The target is a single-stranded DNA-binding protein from the Streptomycetaceae, a type of protein that coats and protects exposed DNA strands. The site lies on its beta strands and adjoining loops, where the nonpolar Ala13, Phe53 and Leu72 sit among polar and charged residues such as Asn11, Glu15, Asp48 and Glu74.

Target sequence: MNETLVTVVGNVATEPETHVTATGVPMTRFRLATTARRWDAERGGWTDGSTSFFTVRAWRNLAGNVKESIGLGEPLLVQGRLRIREEEKDGRRYLSAEIEAVSVGHDLSRGLSRFTRGAPAPAAARGERTDQHRRTEPAAPEPPPAMAPVP

The starting binder is a helical miniprotein of 88 residues: MSKMKKIALELLKEVLGKPPSPEELEAGTLFLYVVALNNLDKITPEFYEKFVKNYSDKEIRETLKKFYKLVKKHYKLVKEAFEEEISQ

Modelled complex:
């Protein structure tokens, strides 16, 4: 699959929720609402365009930092890998736009943020794996490989 | 103007008795999307307080407090408008 790197700006539209995969990898998920701004040359000003929605997933250390730092309604900048998935809900098929986050931050053009350096995840919580006969509960997505950010 | 923003405008006019400021309209429109992305049973006073604390402006917070009650009353309208918008 070709990767599509994007940077999106928007507001947190759902409470960030943390899940742990069968292999012990933490993931925090939330929805992001983005509203495009367009220059309206006829009126000489900016106007709102359409609003788009993304599902954002943050993995490993980023998952914990997002859960601790990011709340409902907050303005964000999210950089990551875009995925378009077909999903089924209540017998209906739809497309969802998902971002596997590389970086998440508050959008300081919209407000203030207070920084605290995060602690590393405990090695036991990250590295321990039990032989559980391969859980066959496929609801959780597979974590992406750890990668350096694209410059 | 999106359908959701038109709904926010009309409901805010009802709350205020006058057109909302641009800041009030932006906040109200965002709130409608937040509400539409959640089930009705999650739209509690606690849910609302989490959203509103993002706004330091006291007047915006007071407006959103009145707006929240009206939005809950019209939840079906908001949800239908959202689903229509994303189906395009």

All structures and binding effects described here are inferred by computation, not observed in experiments. Each round mutates the current lead, initially the starting binder, and is judged against it.

Round 1 changes Lys5 to Glu, Leu37 to Phe and Phe47 to Ser. These residues touched the target's Asp48 (by a salt bridge), Phe53 and Leu72, respectively. The variant underperforms in silico. Phe37 adds contacts with target Ala13, Thr14 and Arg31, and Ser47 hydrogen-bonds to target Glu15, but Glu5 puts a negative charge beside Asp48. That repulsion may outweigh the gains.

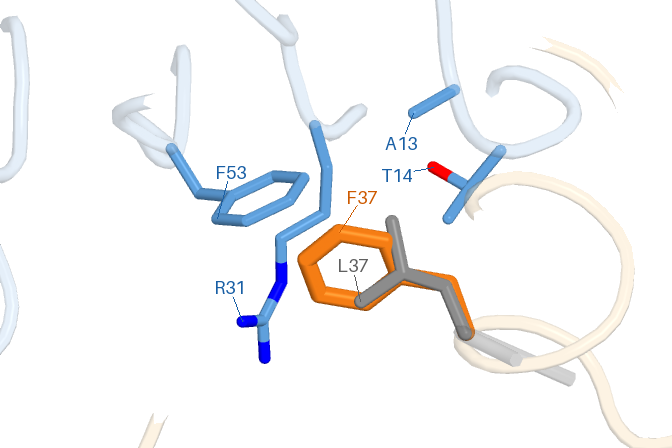
Leu37 to Phe near target Ala13, Thr14, Arg31 and Phe53, with the old side chain gray, the new one orange and target residues blue. Each close-up shows one of several predicted models, with close polar atoms joined by dashes; a bond that most other predictions lack is treated as absent in the text.

Round 2 pairs Phe47 to Tyr, at the contact with target Leu72, with Lys50 to Glu, at a salt bridge to target Glu15. Predicted affinity falls. Tyr47 touches both target residues, whereas Glu50 only grazes Leu72. The lost charge pair is a likely cost.

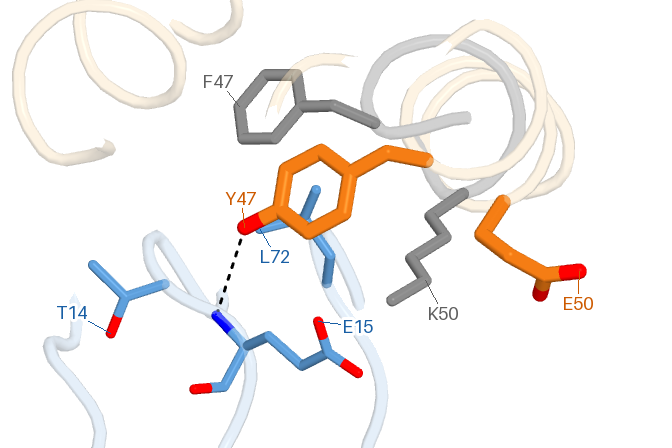
Phe47 to Tyr and Lys50 to Glu beside target Glu15 and Leu72.

Round 3 tries Lys5 to Arg, opposite target Asp48, and Asn54 to Arg. The asparagine hydrogen-bonded to the backbone of target Leu72 and lay against Gly73 and Glu74. This pair underperforms in silico. Arg5 keeps its salt bridge, while Arg54 bonds to the Gly73 backbone instead and approaches target Arg110, a probable source of repulsion.

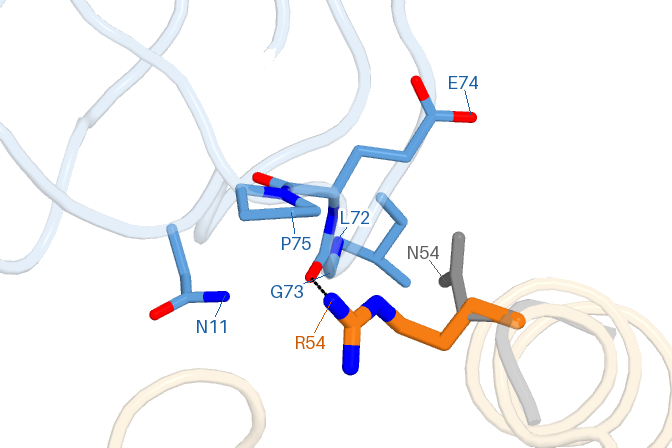
Asn54 to Arg beside target Leu72, Gly73 and Glu74.

Round 4 combines Glu26 to Lys, Phe47 to Tyr and Phe82 to Gln. Glu26 formed a salt bridge with target Arg110, and the two rings rested on target Leu72 and Phe53. The result is a fall in predicted affinity. Tyr47 stays on Leu72, but Lys26 sits near the like-charged target Arg37 and Gln82 has no stable contact. Either of those changes could be responsible.

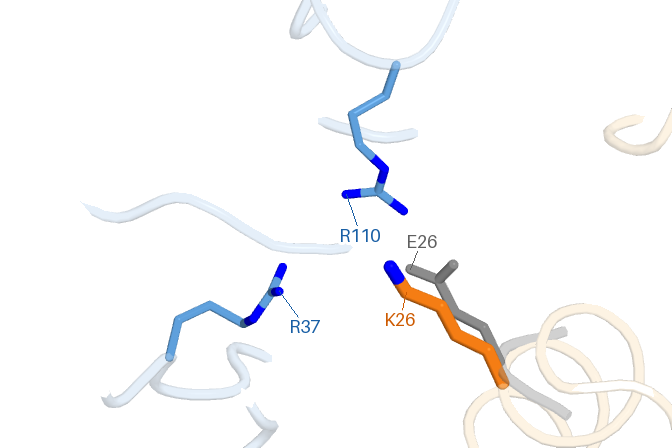
Glu26 to Lys with target Arg37 and Arg110.

Round 5 mutates three residues that touch target Phe53: Tyr33 to His, Leu37 to Tyr and Phe82 to Glu. Tyr33 also met target Thr51. In silico, the variant underperforms. Tyr37 gains a hydrogen bond to target Arg31, but His33 retains only Thr51, Glu82 sets a charge against Phe53, and binder Val34 loses target Leu72. Poorer nonpolar packing may be the cause.

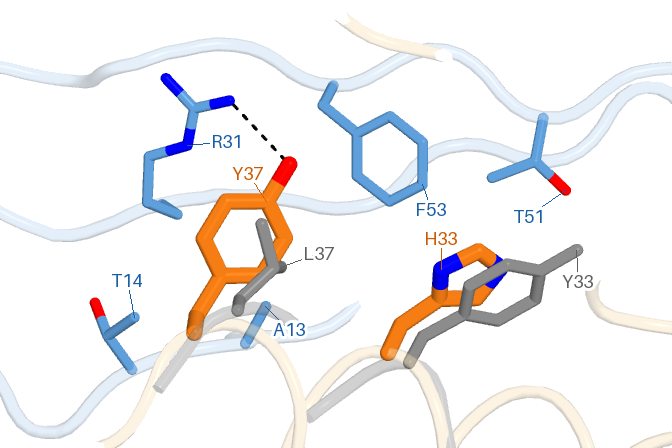
Leu37 to Tyr and Tyr33 to His around target Arg31, Thr51 and Phe53.

Round 6 changes Asn38 to Leu, in a loop that brushed target Ala13 and Thr14, and Phe51 to Asn, on the third helix against target Gly73. Predicted affinity falls sharply, and no reliable bound arrangement emerges. Glycine leaves the backbone exposed for a flat ring to cover, so losing Phe51 plausibly matters.

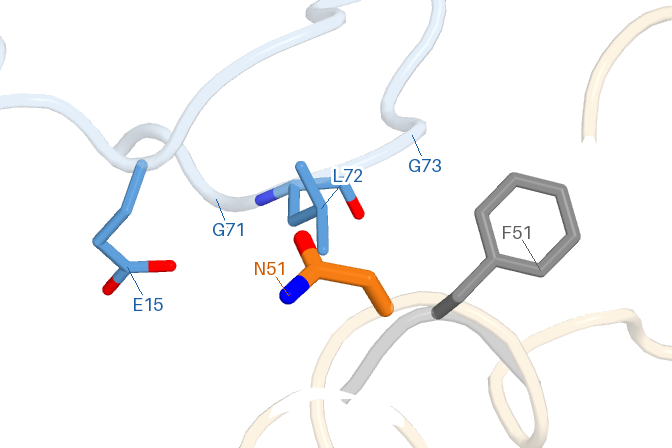
Phe51 to Asn near target Leu72 and Gly73, overlaid on the earlier design's pose.

Round 7 makes Tyr33 to Phe, Val34 to Ala and Phe47 to Tyr. Tyr33 lay on target Thr51 and Phe53, Val34 on Ala13 and Leu72, and Phe47 on Leu72. The trio underperforms by a wide margin in silico, with its placement uncertain. Alanine may leave a gap, though the lost hydroxyl at 33 could also count.

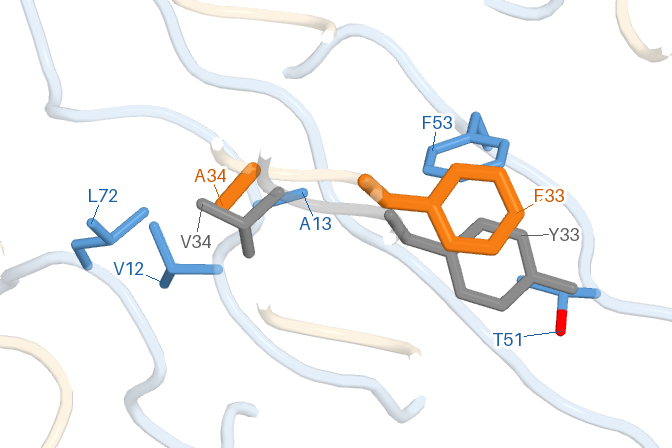
Tyr33 to Phe and Val34 to Ala near target Ala13, Thr51, Phe53 and Leu72.

Round 8 joins Asn54 to Tyr, at the backbone bond to target Leu72, with Phe82 to Glu, on target Phe53. Predicted affinity falls steeply. There is no dependable model of the complex, but replacing a compact hydrogen-bonding group with a ring and a greasy contact with a charge could both hurt.

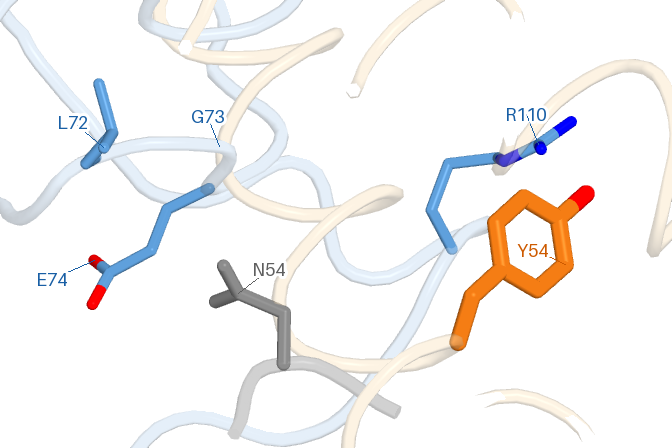
Asn54 to Tyr near target Leu72, Gly73 and Glu74, overlaid on the earlier design's pose.

Round 9 brings Glu26 to Ala, Lys50 to Val and Phe51 to Ser. Their partners were target Arg110, Glu15 and Gly73. The variant underperforms heavily in silico and cannot be placed with confidence. Two salt bridges and an aromatic contact are stripped away together, so their individual worth stays unknown.

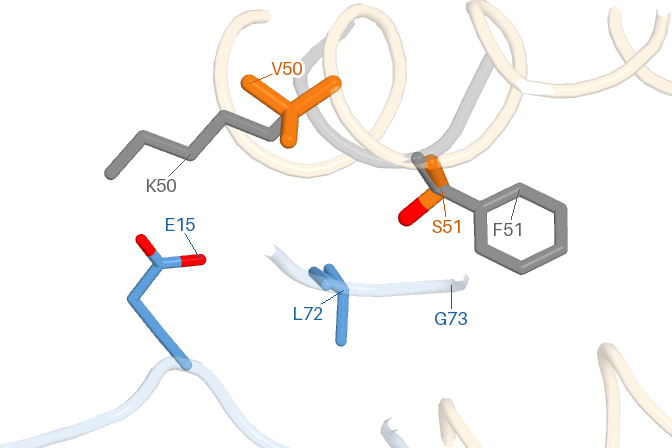
Lys50 to Val and Phe51 to Ser near target Glu15 and Gly73.

Round 10 alters the second helix with Leu30 to Asn, Val34 to Ala and Leu37 to Ala. Leu30 touched target Asn11, Val34 touched Ala13 and Leu72, and Leu37 touched Phe53. A large fall in predicted affinity follows, with no trustworthy pose. The helix has probably lost too much of its nonpolar face.

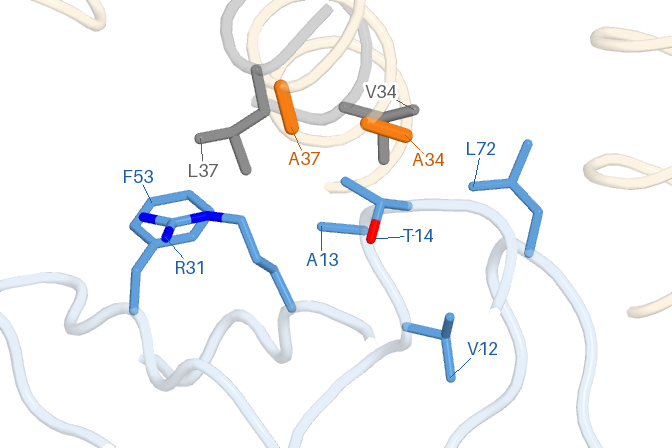
Leu37 to Ala and Val34 to Ala facing target Ala13, Phe53 and Leu72.

Round 11 tests Leu30 to Phe, beside target Asn11, and Val34 to Gly, over target Ala13 and Leu72. The design underperforms in silico. Phe30 spreads onto target Val12, Ala13, Ala33 and Gly73, but Gly34 scarcely reaches Ala13 and binder Phe51 loses Gly73. The new ring apparently cannot replace that packing, and glycine may also loosen the helix.

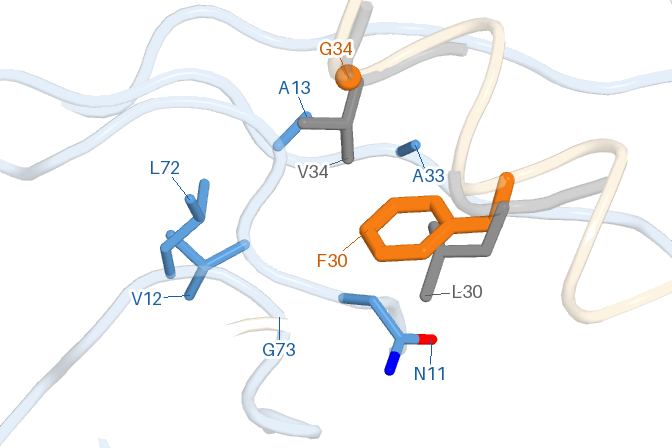
Leu30 to Phe and Val34 to Gly near target Asn11, Ala13, Leu72 and Gly73.

Round 12 changes Lys13 to Glu, which had no lasting target contact, and Leu30 to Ile, at target Asn11. Predicted affinity falls, and the binding geometry is unresolved. Isoleucine branches closer to the backbone and may fit less well, although the charge reversal cannot be excluded.

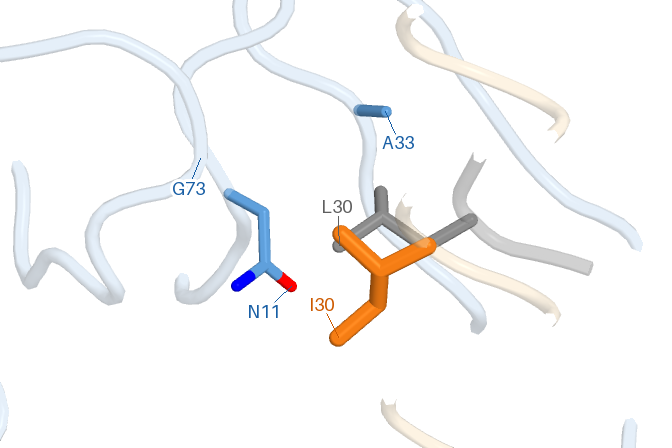
Leu30 to Ile near target Asn11, Ala33 and Gly73.

Round 13 combines Val34 to Ile with Phe47 to Ser. Both residues touched target Leu72, and Val34 also touched Ala13. The variant outperforms in silico and becomes the current lead, carrying both mutations forward. Ile34 keeps the same partners, while Ser47 only skims target Glu15 and Leu72. Isoleucine's extra carbon may fill the space better, consistent with the poorer variants bearing Ala or Gly, but neither mutation is tested alone.

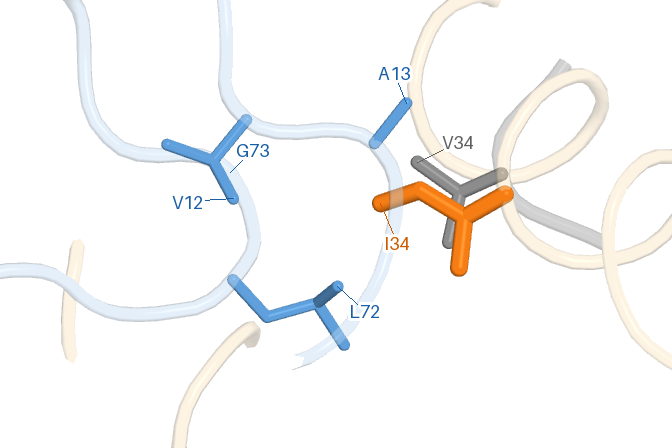
Val34 to Ile beside target Ala13 and Leu72.

Round 14 tries Lys5 to Ile, at the salt bridge with target Asp48, and Leu30 to Val, where the leucine now touches target Asn11 and Gly73. Predicted affinity falls a long way, leaving no credible pose. Isoleucine cannot pair with a charge, and valine may be too short to span Leu30's contacts.

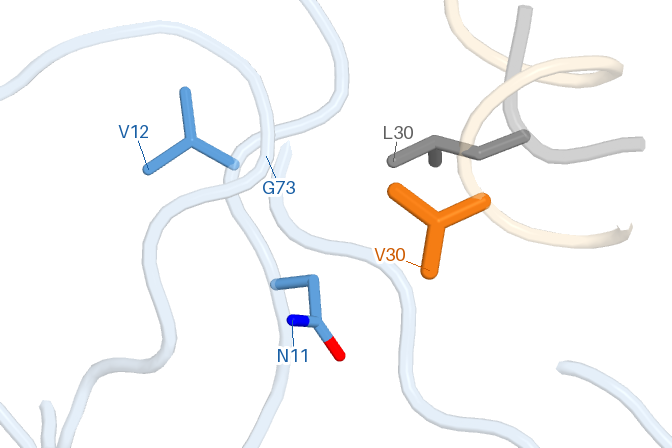
Leu30 to Val near target Asn11 and Gly73.

Round 15 makes Leu30 to Phe, at those same contacts, and Lys50 to Tyr, opposite target Glu15. It underperforms in silico. Phe30 adds target Ala13 and Ala33, and Tyr50 lies on target Gly71 and Leu72 and hydrogen-bonds to Glu74. However, the Glu15 salt bridge disappears, as does the one between binder Glu26 and target Arg110. Broader contact seems not to repay those losses.

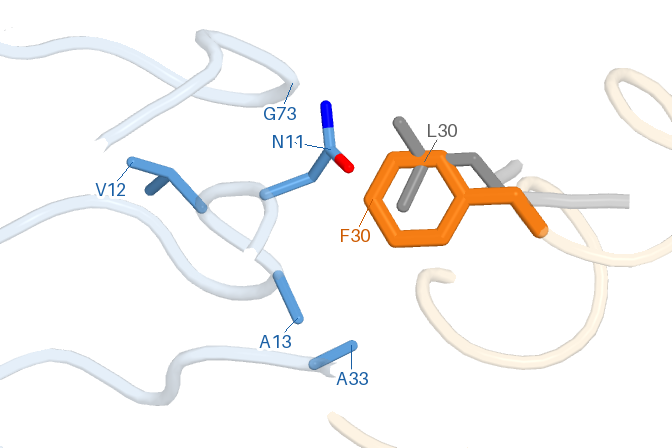
Leu30 to Phe among target Asn11, Ala13, Ala33 and Gly73.

Round 16 introduces Tyr33 to Phe, Asn38 to Thr and Phe51 to Leu. In the current lead, Tyr33 hydrogen-bonds to target Thr51 and rests on Phe53, Asn38 brushes Ala13 and Thr14, and Phe51 covers Gly73. Predicted affinity falls markedly, and the pose is unreliable. The missing hydroxyl at 33 and missing ring at 51 are both suspects.

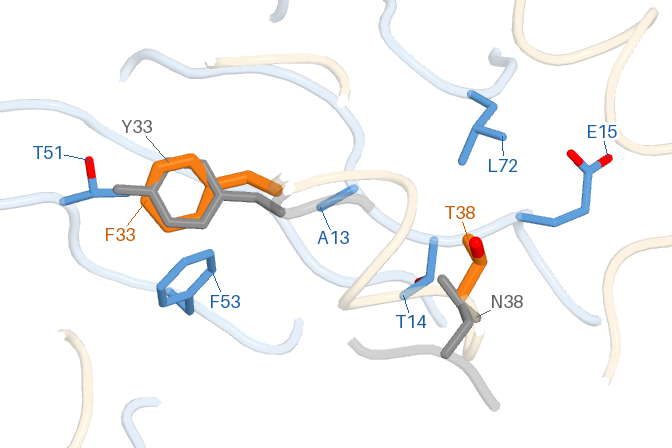
Tyr33 to Phe and Asn38 to Thr near target Ala13, Thr14, Thr51 and Phe53, overlaid on the earlier design's pose.

Round 17 changes Lys5 to Arg, opposite target Asp48, along with Leu37 to Val and Ile86 to Met. Leu37 sat on target Phe53, which Ile86 hardly reached. Predicted affinity rises, and all three mutations enter the current lead. Arg5 adds packing to its salt bridge, Val37 keeps Phe53, and Met86 now lies against that ring. Methionine's reach may help. Arg5 also appeared in round 3, which suggests that Arg54 was the liability there.

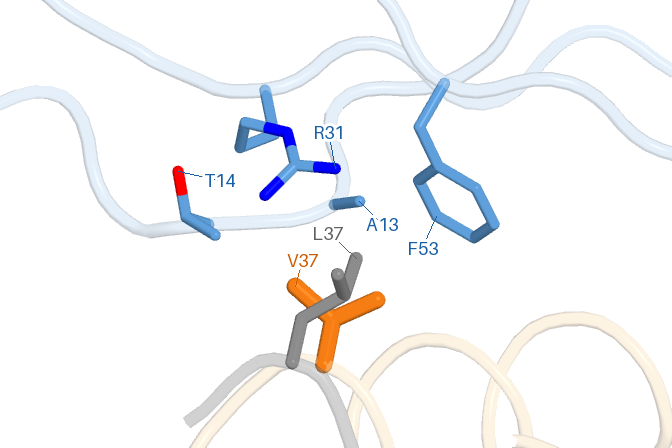
Leu37 to Val near target Ala13, Thr14, Arg31 and Phe53.

Round 18 makes Ala36 to Gly, Leu40 to Glu and Tyr48 to Phe, none of which was in steady contact with the target. The variant outperforms in silico and is kept as the current lead. The new residues make no steady contact either, but binder Lys42 gains a salt bridge to target Glu17. A shift in its loop is possible, though the contacts do not reveal which mutation helps.

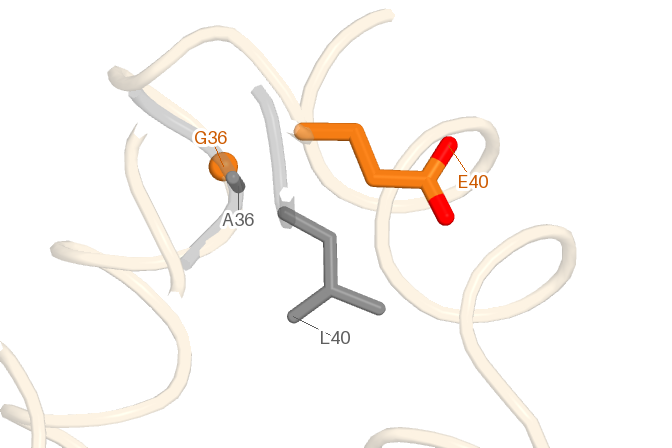
Ala36 to Gly and Leu40 to Glu, with no target residue close enough to draw.

That design is the best overall, with a confidently modelled interface and predicted affinity far above the start. It carries Arg5, Ile34, Gly36, Val37, Glu40, Ser47, Phe48 and Met86: MSKMRKIALELLKEVLGKPPSPEELEAGTLFLYIVGVNNEDKITPESFEKFVKNYSDKEIRETLKKFYKLVKKHYKLVKEAFEEEMSQ

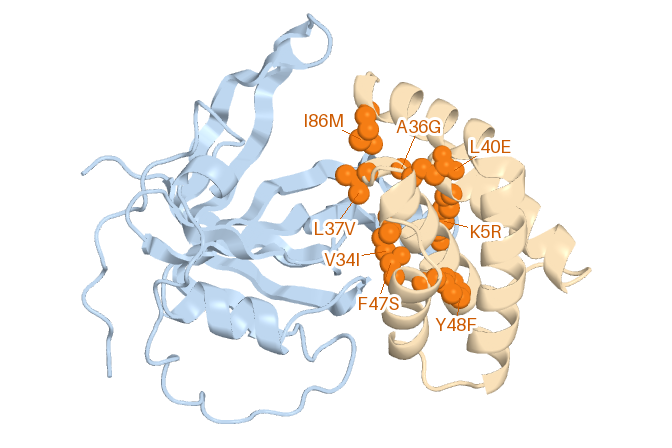
The final complex, with the target pale blue, the binder pale orange and mutated side chains as orange spheres.

Since every round bundles mutations, the preferences at single positions remain inferences. The predictions favor a closely fitted nonpolar face: binder Leu30 against target Asn11 and Gly73, Ile34 over Ala13 and Leu72, and Phe51 on Gly73. Around target Phe53 they favor Tyr33, whose hydroxyl also bonds to target Thr51, a modest aliphatic residue at 37, and Phe82 and Met86. A ring at binder position 47 appears dispensable.

At the edges, they favor positive side chains at binder positions 5, 42 and 50, facing target Asp48, Glu17 and Glu15, and asparagines at 38 and 54 to hydrogen-bond to the backbone of target Ala13 and Leu72. They weigh against placing like charges together, shrinking position 34, putting polar residues at 82, and swapping in larger rings at 30 or 37 merely to touch more of the target.